Fitting a small helical binder to a Providencia secretion protein

The site on this Providencia secretion protein posed a problem of mixed chemistry. Its strands and loops placed greasy side chains beside charged ones and exposed backbone, so a binder had to cover the hydrophobic patches without leaving polar groups short of partners.

The target sequence was: MAQLDAVTEYLYRKGKQPQKAFFNNSSIFIGWKVEFTHFELTYRLNDKELIICDFSSTAHSKNKRMATISFIKFIHELESCCFDFNSIRGLLLASPNPEVTELRERLAQSLLSQGATWEMINGDNWLVYLLNKNRI

The starting design, an 85-residue minibinder, was: MSEEEKVELMRKLTVLLKSMMPKPENEEQRELVEEFRRARKAGYEGNPEGLTIEEMMEGAELMQKSPDPREAFLEWMRRYRRRKQ

Backbone model:
Amino acid sequence: MAQLDAVTEYLYRKGKQPQKAFFNNSSIFIGWKVEFTHFELTYRLNDKELIICDFSSTAHSKNKRMATISFIKFIHELESCCFDFNSIRGLLLASPNPEVTELRERLAQSLLSQGATWEMINGDNWLVYLLNKNRI
Amino acid sequence: MSEEEKVELMRKLTVLLKSMMPKPENEEQRELVEEFRRARKAGYEGNPEGLTIEEMMEGAELMQKSPDPREAFLEWMRRYRRRKQ
Repeated sequence: MAQLDAVTEYLYRKGKQPQKAFFNNSSIFIGWKVEFTHFELTYRLNDKELIICDFSSTAHSKNKRMATISFIKFIHELESCCFDFNSIRGLLLASPNPEVTELRERLAQSLLSQGATWEMINGDNWLVYLLNKNRI
Repeated sequence: MSEEEKVELMRKLTVLLKSMMPKPENEEQRELVEEFRRARKAGYEGNPEGLTIEEMMEGAELMQKSPDPREAFLEWMRRYRRRKQ
């Protein structure tokens, strides 16, 4: 079994149950999926970056504002920990579903207000949040 | 599969592949990365010469099974380029 990444280990210690997510009915691994009260997150830790592969509000909440607020709190929680990765980034692709588009736009605006920036990586405009690397 | 489900499938594959894409180290690699970007966009827009969902799944599988994912991506794109000539 592959070694768990530090974020997945942390989530297990916090009583969450992240599960491997695969593409449709295939063996193609997307990342680890975890459910919070207001949002679901699919992520992968690549070397020094935490990649956000998918973000949505939970079926029970359907509250875009709370999903966004809760995710920002989670990012600050990760920032207060002494992880080795330097940044969190995600690619916000357009969706024909206006509910999804609005959620992604709210998240982007909130992250930008928290100090995230747009960064061109291999020809794509990624939203990047650099973690504060203060040691404790 | 609904049209919305197809779009989300393409989005997830796109994020996966772009997160594993190599940083280009020379002109050929830069051209292959740019070609991937154009081919994916063309496929999303329905252009028959663009990348299909099946081709993107093939690329993802090759990268995940390879001991060298960055080289697998580059070779996959070289094969795509040859098929379109």

Nothing was measured in a lab: every structure was predicted, and each effect was judged from the modelled interface. Each mutant was built on the running best and compared with it.

The first mutant put tyrosine in place of the binder's Arg40, and its predicted affinity rose above that of the starting design. The arginine, in the second helix, had made no steady contact, and the tyrosine only grazed the target's Leu93. Elsewhere, the binder's Glu4 gained contact with the target's Pro96, and its Arg37 hydrogen-bonded to the backbone of Gly123, so the benefit may have been indirect. This became the running best.

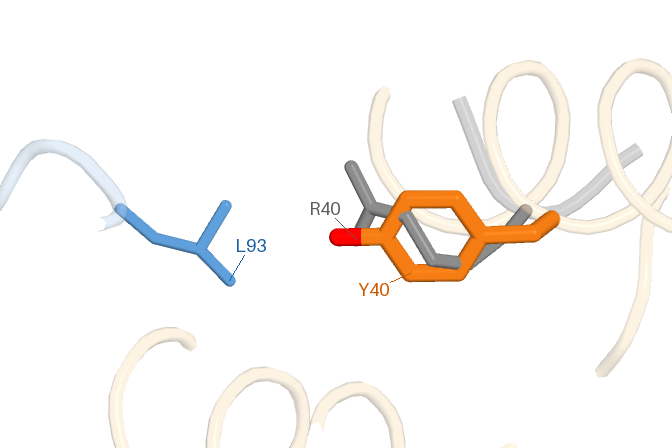
Tyrosine in place of Arg40 near Leu93, with the old side chain gray, the new one orange and target residues blue. Here and below, any dashes link polar atoms that lie close in one sampled model; a bond that most other predictions lack is treated as absent in the text.

Lysine in place of Arg37, together with arginine in place of Met57, gave a far worse predicted binder. Arg37 had engaged the target's Gly123 and Asp124, while Met57, in the third helix, had rested on its Phe23 and Ile28. The mutant could not be placed reliably on the target, so neither its contacts nor each mutation's share of the loss could be read.

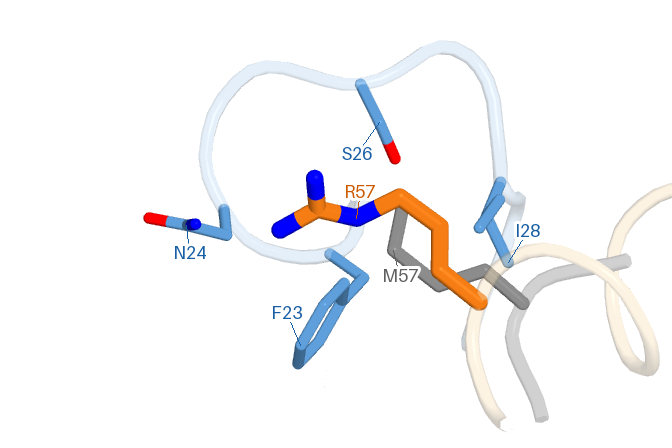
Arginine in place of Met57, with the target's Phe23 and Ile28.

Relative to the running best, the mutant with glutamate in place of Arg11 was predicted to bind about the same. This first-helix arginine had paired with the target's Asp54 and hydrogen-bonded to the Cys53 backbone, but sat near the like-charged Arg104. Glutamate paired with Arg104 instead, while the binder's Glu8 lost its own bridge to that residue. The exchanges apparently cancelled out, and Arg11 stayed.

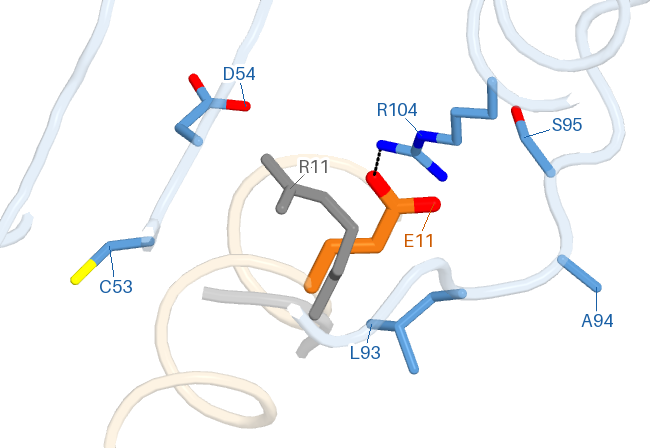
Glutamate in place of Arg11, with the target's Cys53, Asp54, Leu93 and Arg104.

According to the model, tyrosine in place of Glu4 likely had little effect on binding. Near the start of the first helix, glutamate had touched the target's Pro96 and hydrogen-bonded to Asn97. Tyrosine merely lay against Asn97, suggesting that the hydrogen bond mattered little. It was not kept.

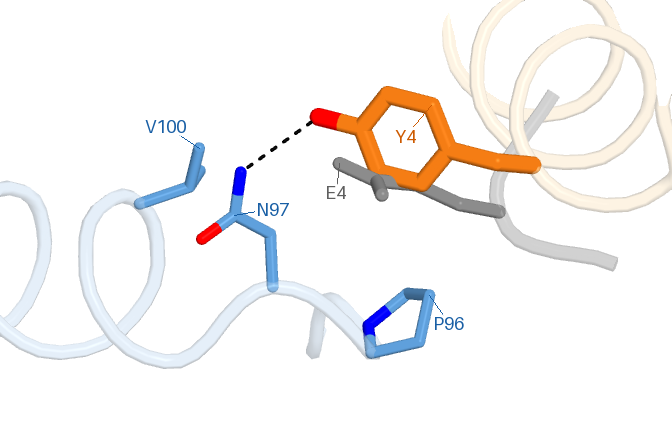
Tyrosine in place of Glu4, with the target's Pro96 and Asn97.

Judged against the running best, leucine in place of Lys12 and phenylalanine in place of Leu74 together improved predicted binding. Lys12 had leaned on the target's Phe23, whereas leucine lay against Asp54, and the binder's Glu8 gained a hydrogen bond to Ser95. Position 74, in the fourth helix, had no steady target contact before or after. The contacts offered no clear explanation, and neither mutation could be credited alone. Both were carried forward.

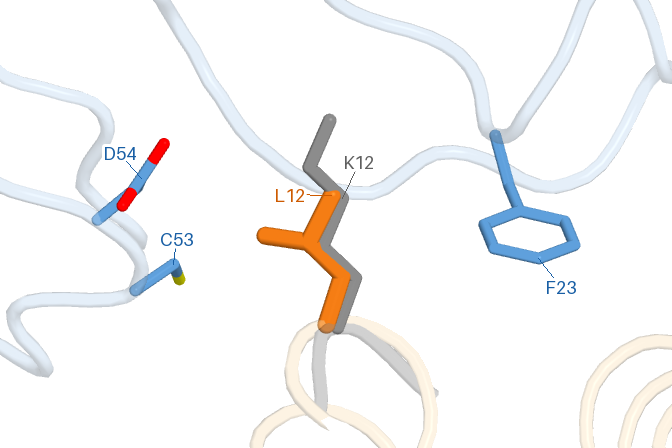
Leucine in place of Lys12, with the target's Phe23 and Asp54.

With isoleucine in place of Thr14, the binder was expected to bind much more tightly. Both side chains sat against the target's Leu93 from the first helix, but isoleucine replaces a hydroxyl with hydrocarbon, probably a better match for that greasy neighbor. The binder's Lys18 also reached the target's Trp126, and its Ser19 gained a backbone hydrogen bond with Asn46, although its Met21 lost one with Asn122. Ile14 joined the running best.

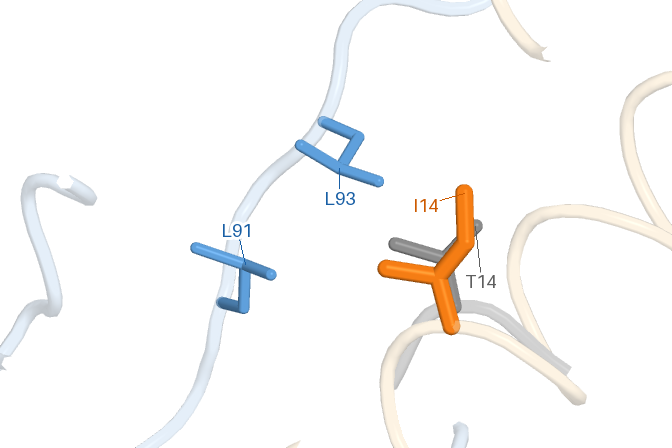
Isoleucine in place of Thr14, with the target's Leu91 and Leu93.

With tryptophan in place of Ile53, predicted affinity sank far below the running best. Either residue met the target's Phe23, but in the mutant the binder's Ala60 lost touch with Ile28. The bulky ring may have pushed the third helix out of position. Ile53 stayed.

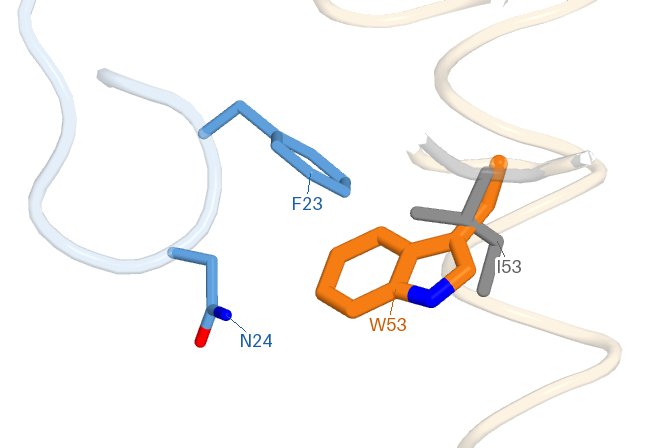
Tryptophan in place of Ile53, with the target's Phe23 and Asn24.

Asparagine in place of Ile14, combined with phenylalanine in place of Gln64, made a much worse binder in the model. The polar asparagine barely reached the target's Leu91 and Leu93. Phenylalanine kept the contact that Gln64, in the third helix, had made with the target's Phe29, but could not reproduce its hydrogen bond to that residue's backbone. The binder's Ser19 and Tyr40 also lost hydrogen bonds, to Arg44 and Asp124 respectively. Either mutation could have done the damage, and both were dropped.

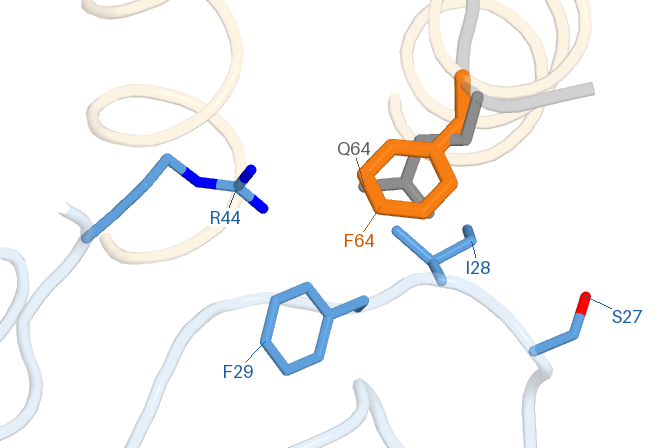
Phenylalanine in place of Gln64, with the target's Ile28 and Phe29.

Compared with the running best, the mutant with histidine in place of Arg37 was predicted to bind about as well. The arginine had rested on the target's Gly123, while histidine only brushed the loop from Asn122 to Asp124. Close contact here seemed dispensable, though the mutation was not adopted.

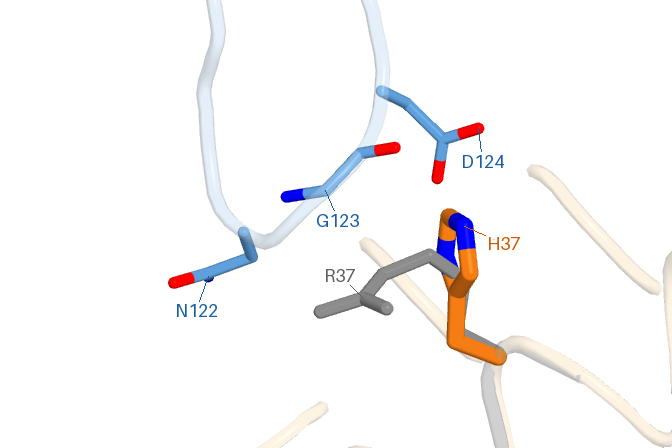
Histidine in place of Arg37, with the target's Asn122, Gly123 and Asp124.

The model indicated that glycine in place of Tyr44, along with methionine in place of Gln64, likely weakened binding greatly. From the second helix, Tyr44 had covered the target's Leu93 and Ala94 and hydrogen-bonded to the Ala94 backbone. Glycine, which also tends to loosen helices, kept none of this. Methionine touched the target's Ile28 and Phe29 but lacked glutamine's hydrogen bond. The two effects could not be separated, and the pair was discarded.

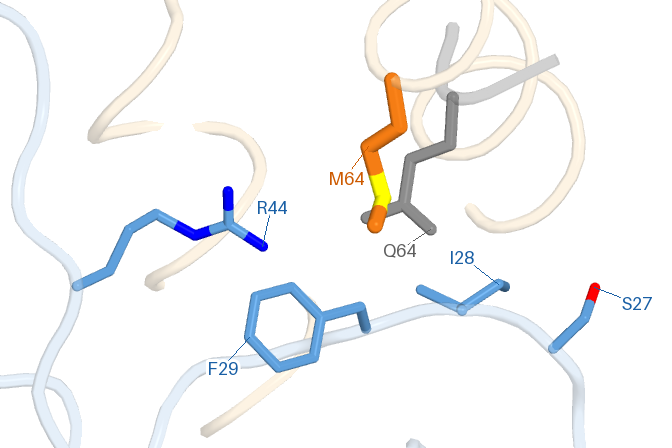
Methionine in place of Gln64, with the target's Ile28 and Phe29.

Set against the running best, glutamate in place of Met57 brought no real change in predicted binding. It lay on the target's Phe23 and Ile28 as methionine had, perhaps using the hydrocarbon stem of its side chain. The position thus appeared to tolerate a negative charge, but Met57 was retained.

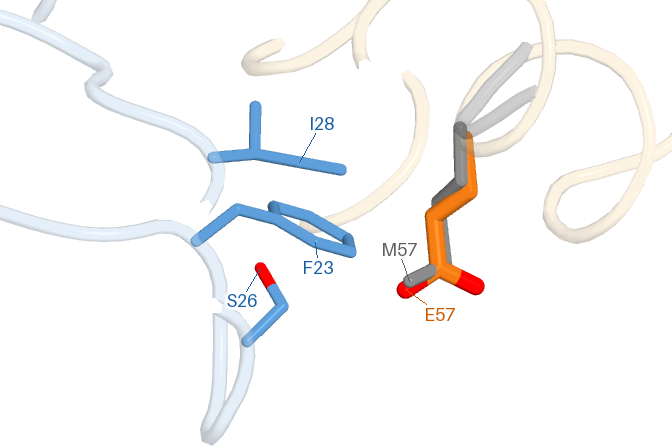
Glutamate in place of Met57, with the target's Phe23 and Ile28.

With methionine in place of Tyr44, the binder was expected to hold less tightly. Methionine only skimmed the target's Leu93 and Ala94 and made no hydrogen bond to their backbone, and the binder's Lys41 lost its salt bridge to Asp124. A flexible hydrophobic chain seemed a poor substitute for the ring and hydroxyl, so tyrosine stayed.

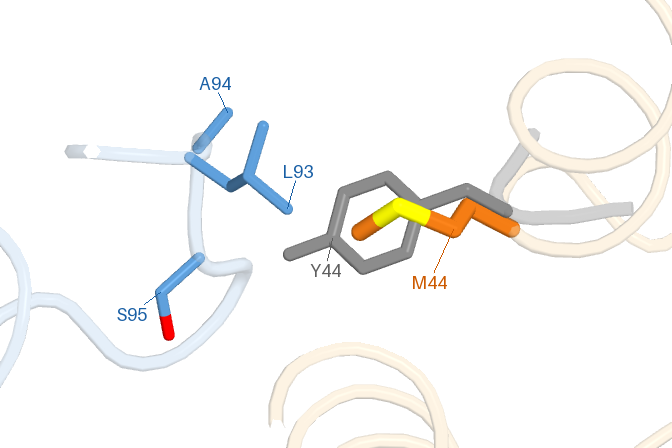
Methionine in place of Tyr44, with the target's Leu93 and Ala94.

The mutant with serine in place of Leu16 and histidine in place of Lys41 fell far below the running best in predicted affinity. Leu16, in the first helix, had pressed against the target's Ile30 and Arg44, which the small serine hardly reached. Lys41, in the second helix, had bonded to the target's Gly123 backbone and formed a salt bridge with Asp124, whereas histidine offered only a hydrogen bond to Asp124. Both losses plausibly contributed, and neither mutation was kept.

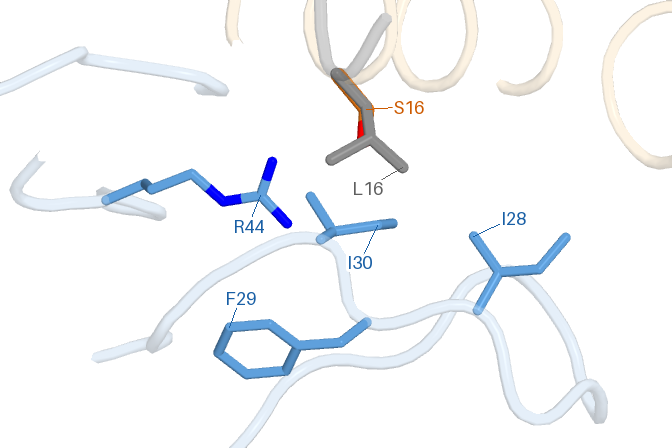
Serine in place of Leu16, with the target's Phe29, Ile30 and Arg44.

Leucine in place of Tyr44 gave a worse predicted binder. It made no steady contact with the target, giving up tyrosine's hold on Leu93 and Ala94, and the bridge from the binder's Lys41 to Asp124 again disappeared. As with methionine, hydrophobicity alone appeared insufficient, and leucine was set aside.

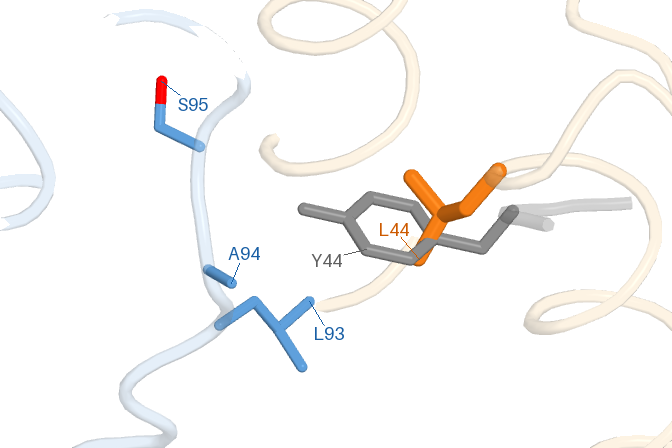
Leucine in place of Tyr44, with the target's Leu93 and Ala94.

Relative to the running best, the mutant with lysine in place of Gln64 was predicted to bind more weakly. The lysine left the target's Phe29 and hydrogen-bonded to the side chain and backbone of Ser27 instead, while the binder's Leu16 lost contact with Ile30. Like phenylalanine and methionine, it lacked the bond to the Phe29 backbone, which suggested a specific role for glutamine's amide. Gln64 remained.

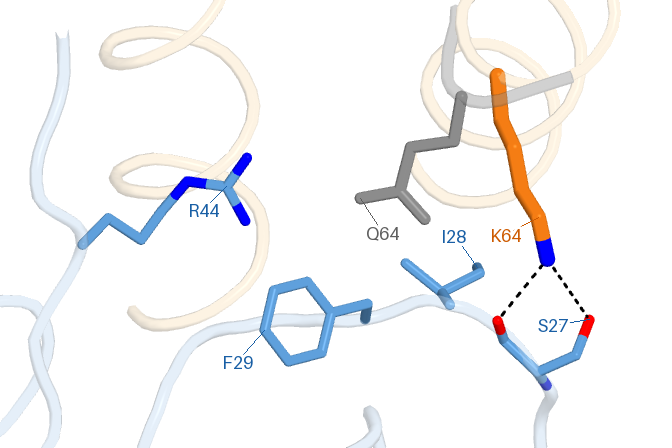
Lysine in place of Gln64, with the target's Ser27 and Phe29.

In the model, asparagine in place of Ala60 likely diminished binding sharply. Both residues met the target's Ile28 from the third helix, but in the mutant the binder's Ser19 lost its hydrogen bond to Arg44. A larger, polar group probably fitted badly against isoleucine and shifted the binder. Alanine was kept.

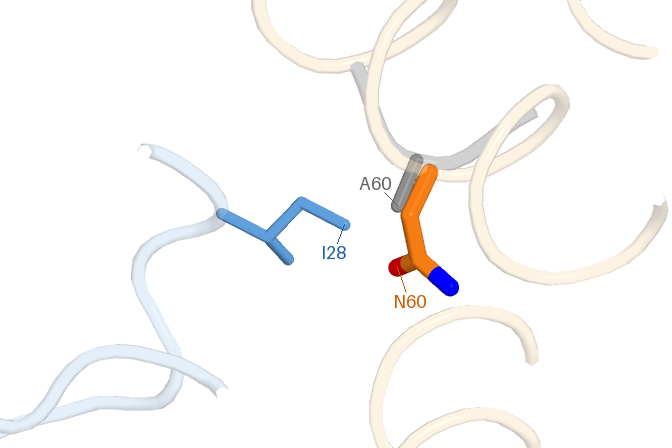
Asparagine in place of Ala60, with the target's Ile28.

The best design overall carried leucine in place of Lys12, isoleucine in place of Thr14, tyrosine in place of Arg40 and phenylalanine in place of Leu74. It was predicted to bind far better than the start, with a confidently modelled interface.

Its sequence was: MSEEEKVELMRLLIVLLKSMMPKPENEEQRELVEEFRRAYKAGYEGNPEGLTIEEMMEGAELMQKSPDPREAFFEWMRRYRRRKQ

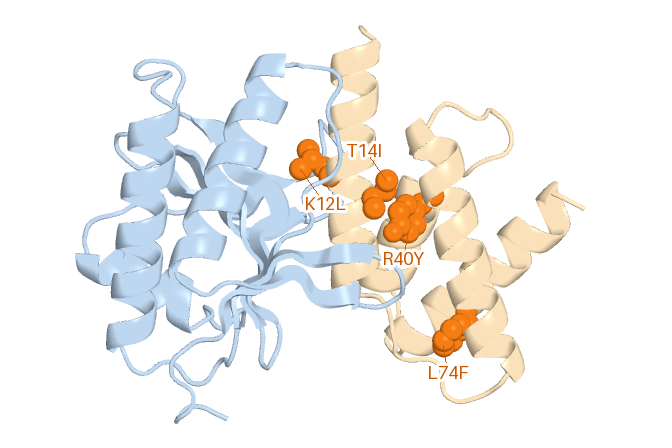
The final complex, with the target pale blue, the binder pale orange and the side chains that differ from the start as orange spheres.

The predictions favored hydrophobic side chains of modest size against the target's greasy patches: isoleucine at binder position 14 against Leu93, isoleucine at 53 against Phe23, and alanine at 60 against Ile28. They also favored residues that both covered a loop and hydrogen-bonded to its backbone, namely the binder's Tyr44 at Ala94 and Gln64 at Phe29. Tyrosine was preferred to arginine at 40, where it ended up hydrogen-bonded to the target's Asp124. Support for the binder's Leu12, Leu16, Lys41 and Phe74 came only from paired mutations, while positions 4, 11, 37 and 57 each tolerated a quite different side chain. The changes to avoid, by these predictions, were added bulk at 53, a larger polar residue at 60, and replacements at 44 or 64 that gave up the hydrogen bonds to the target's backbone.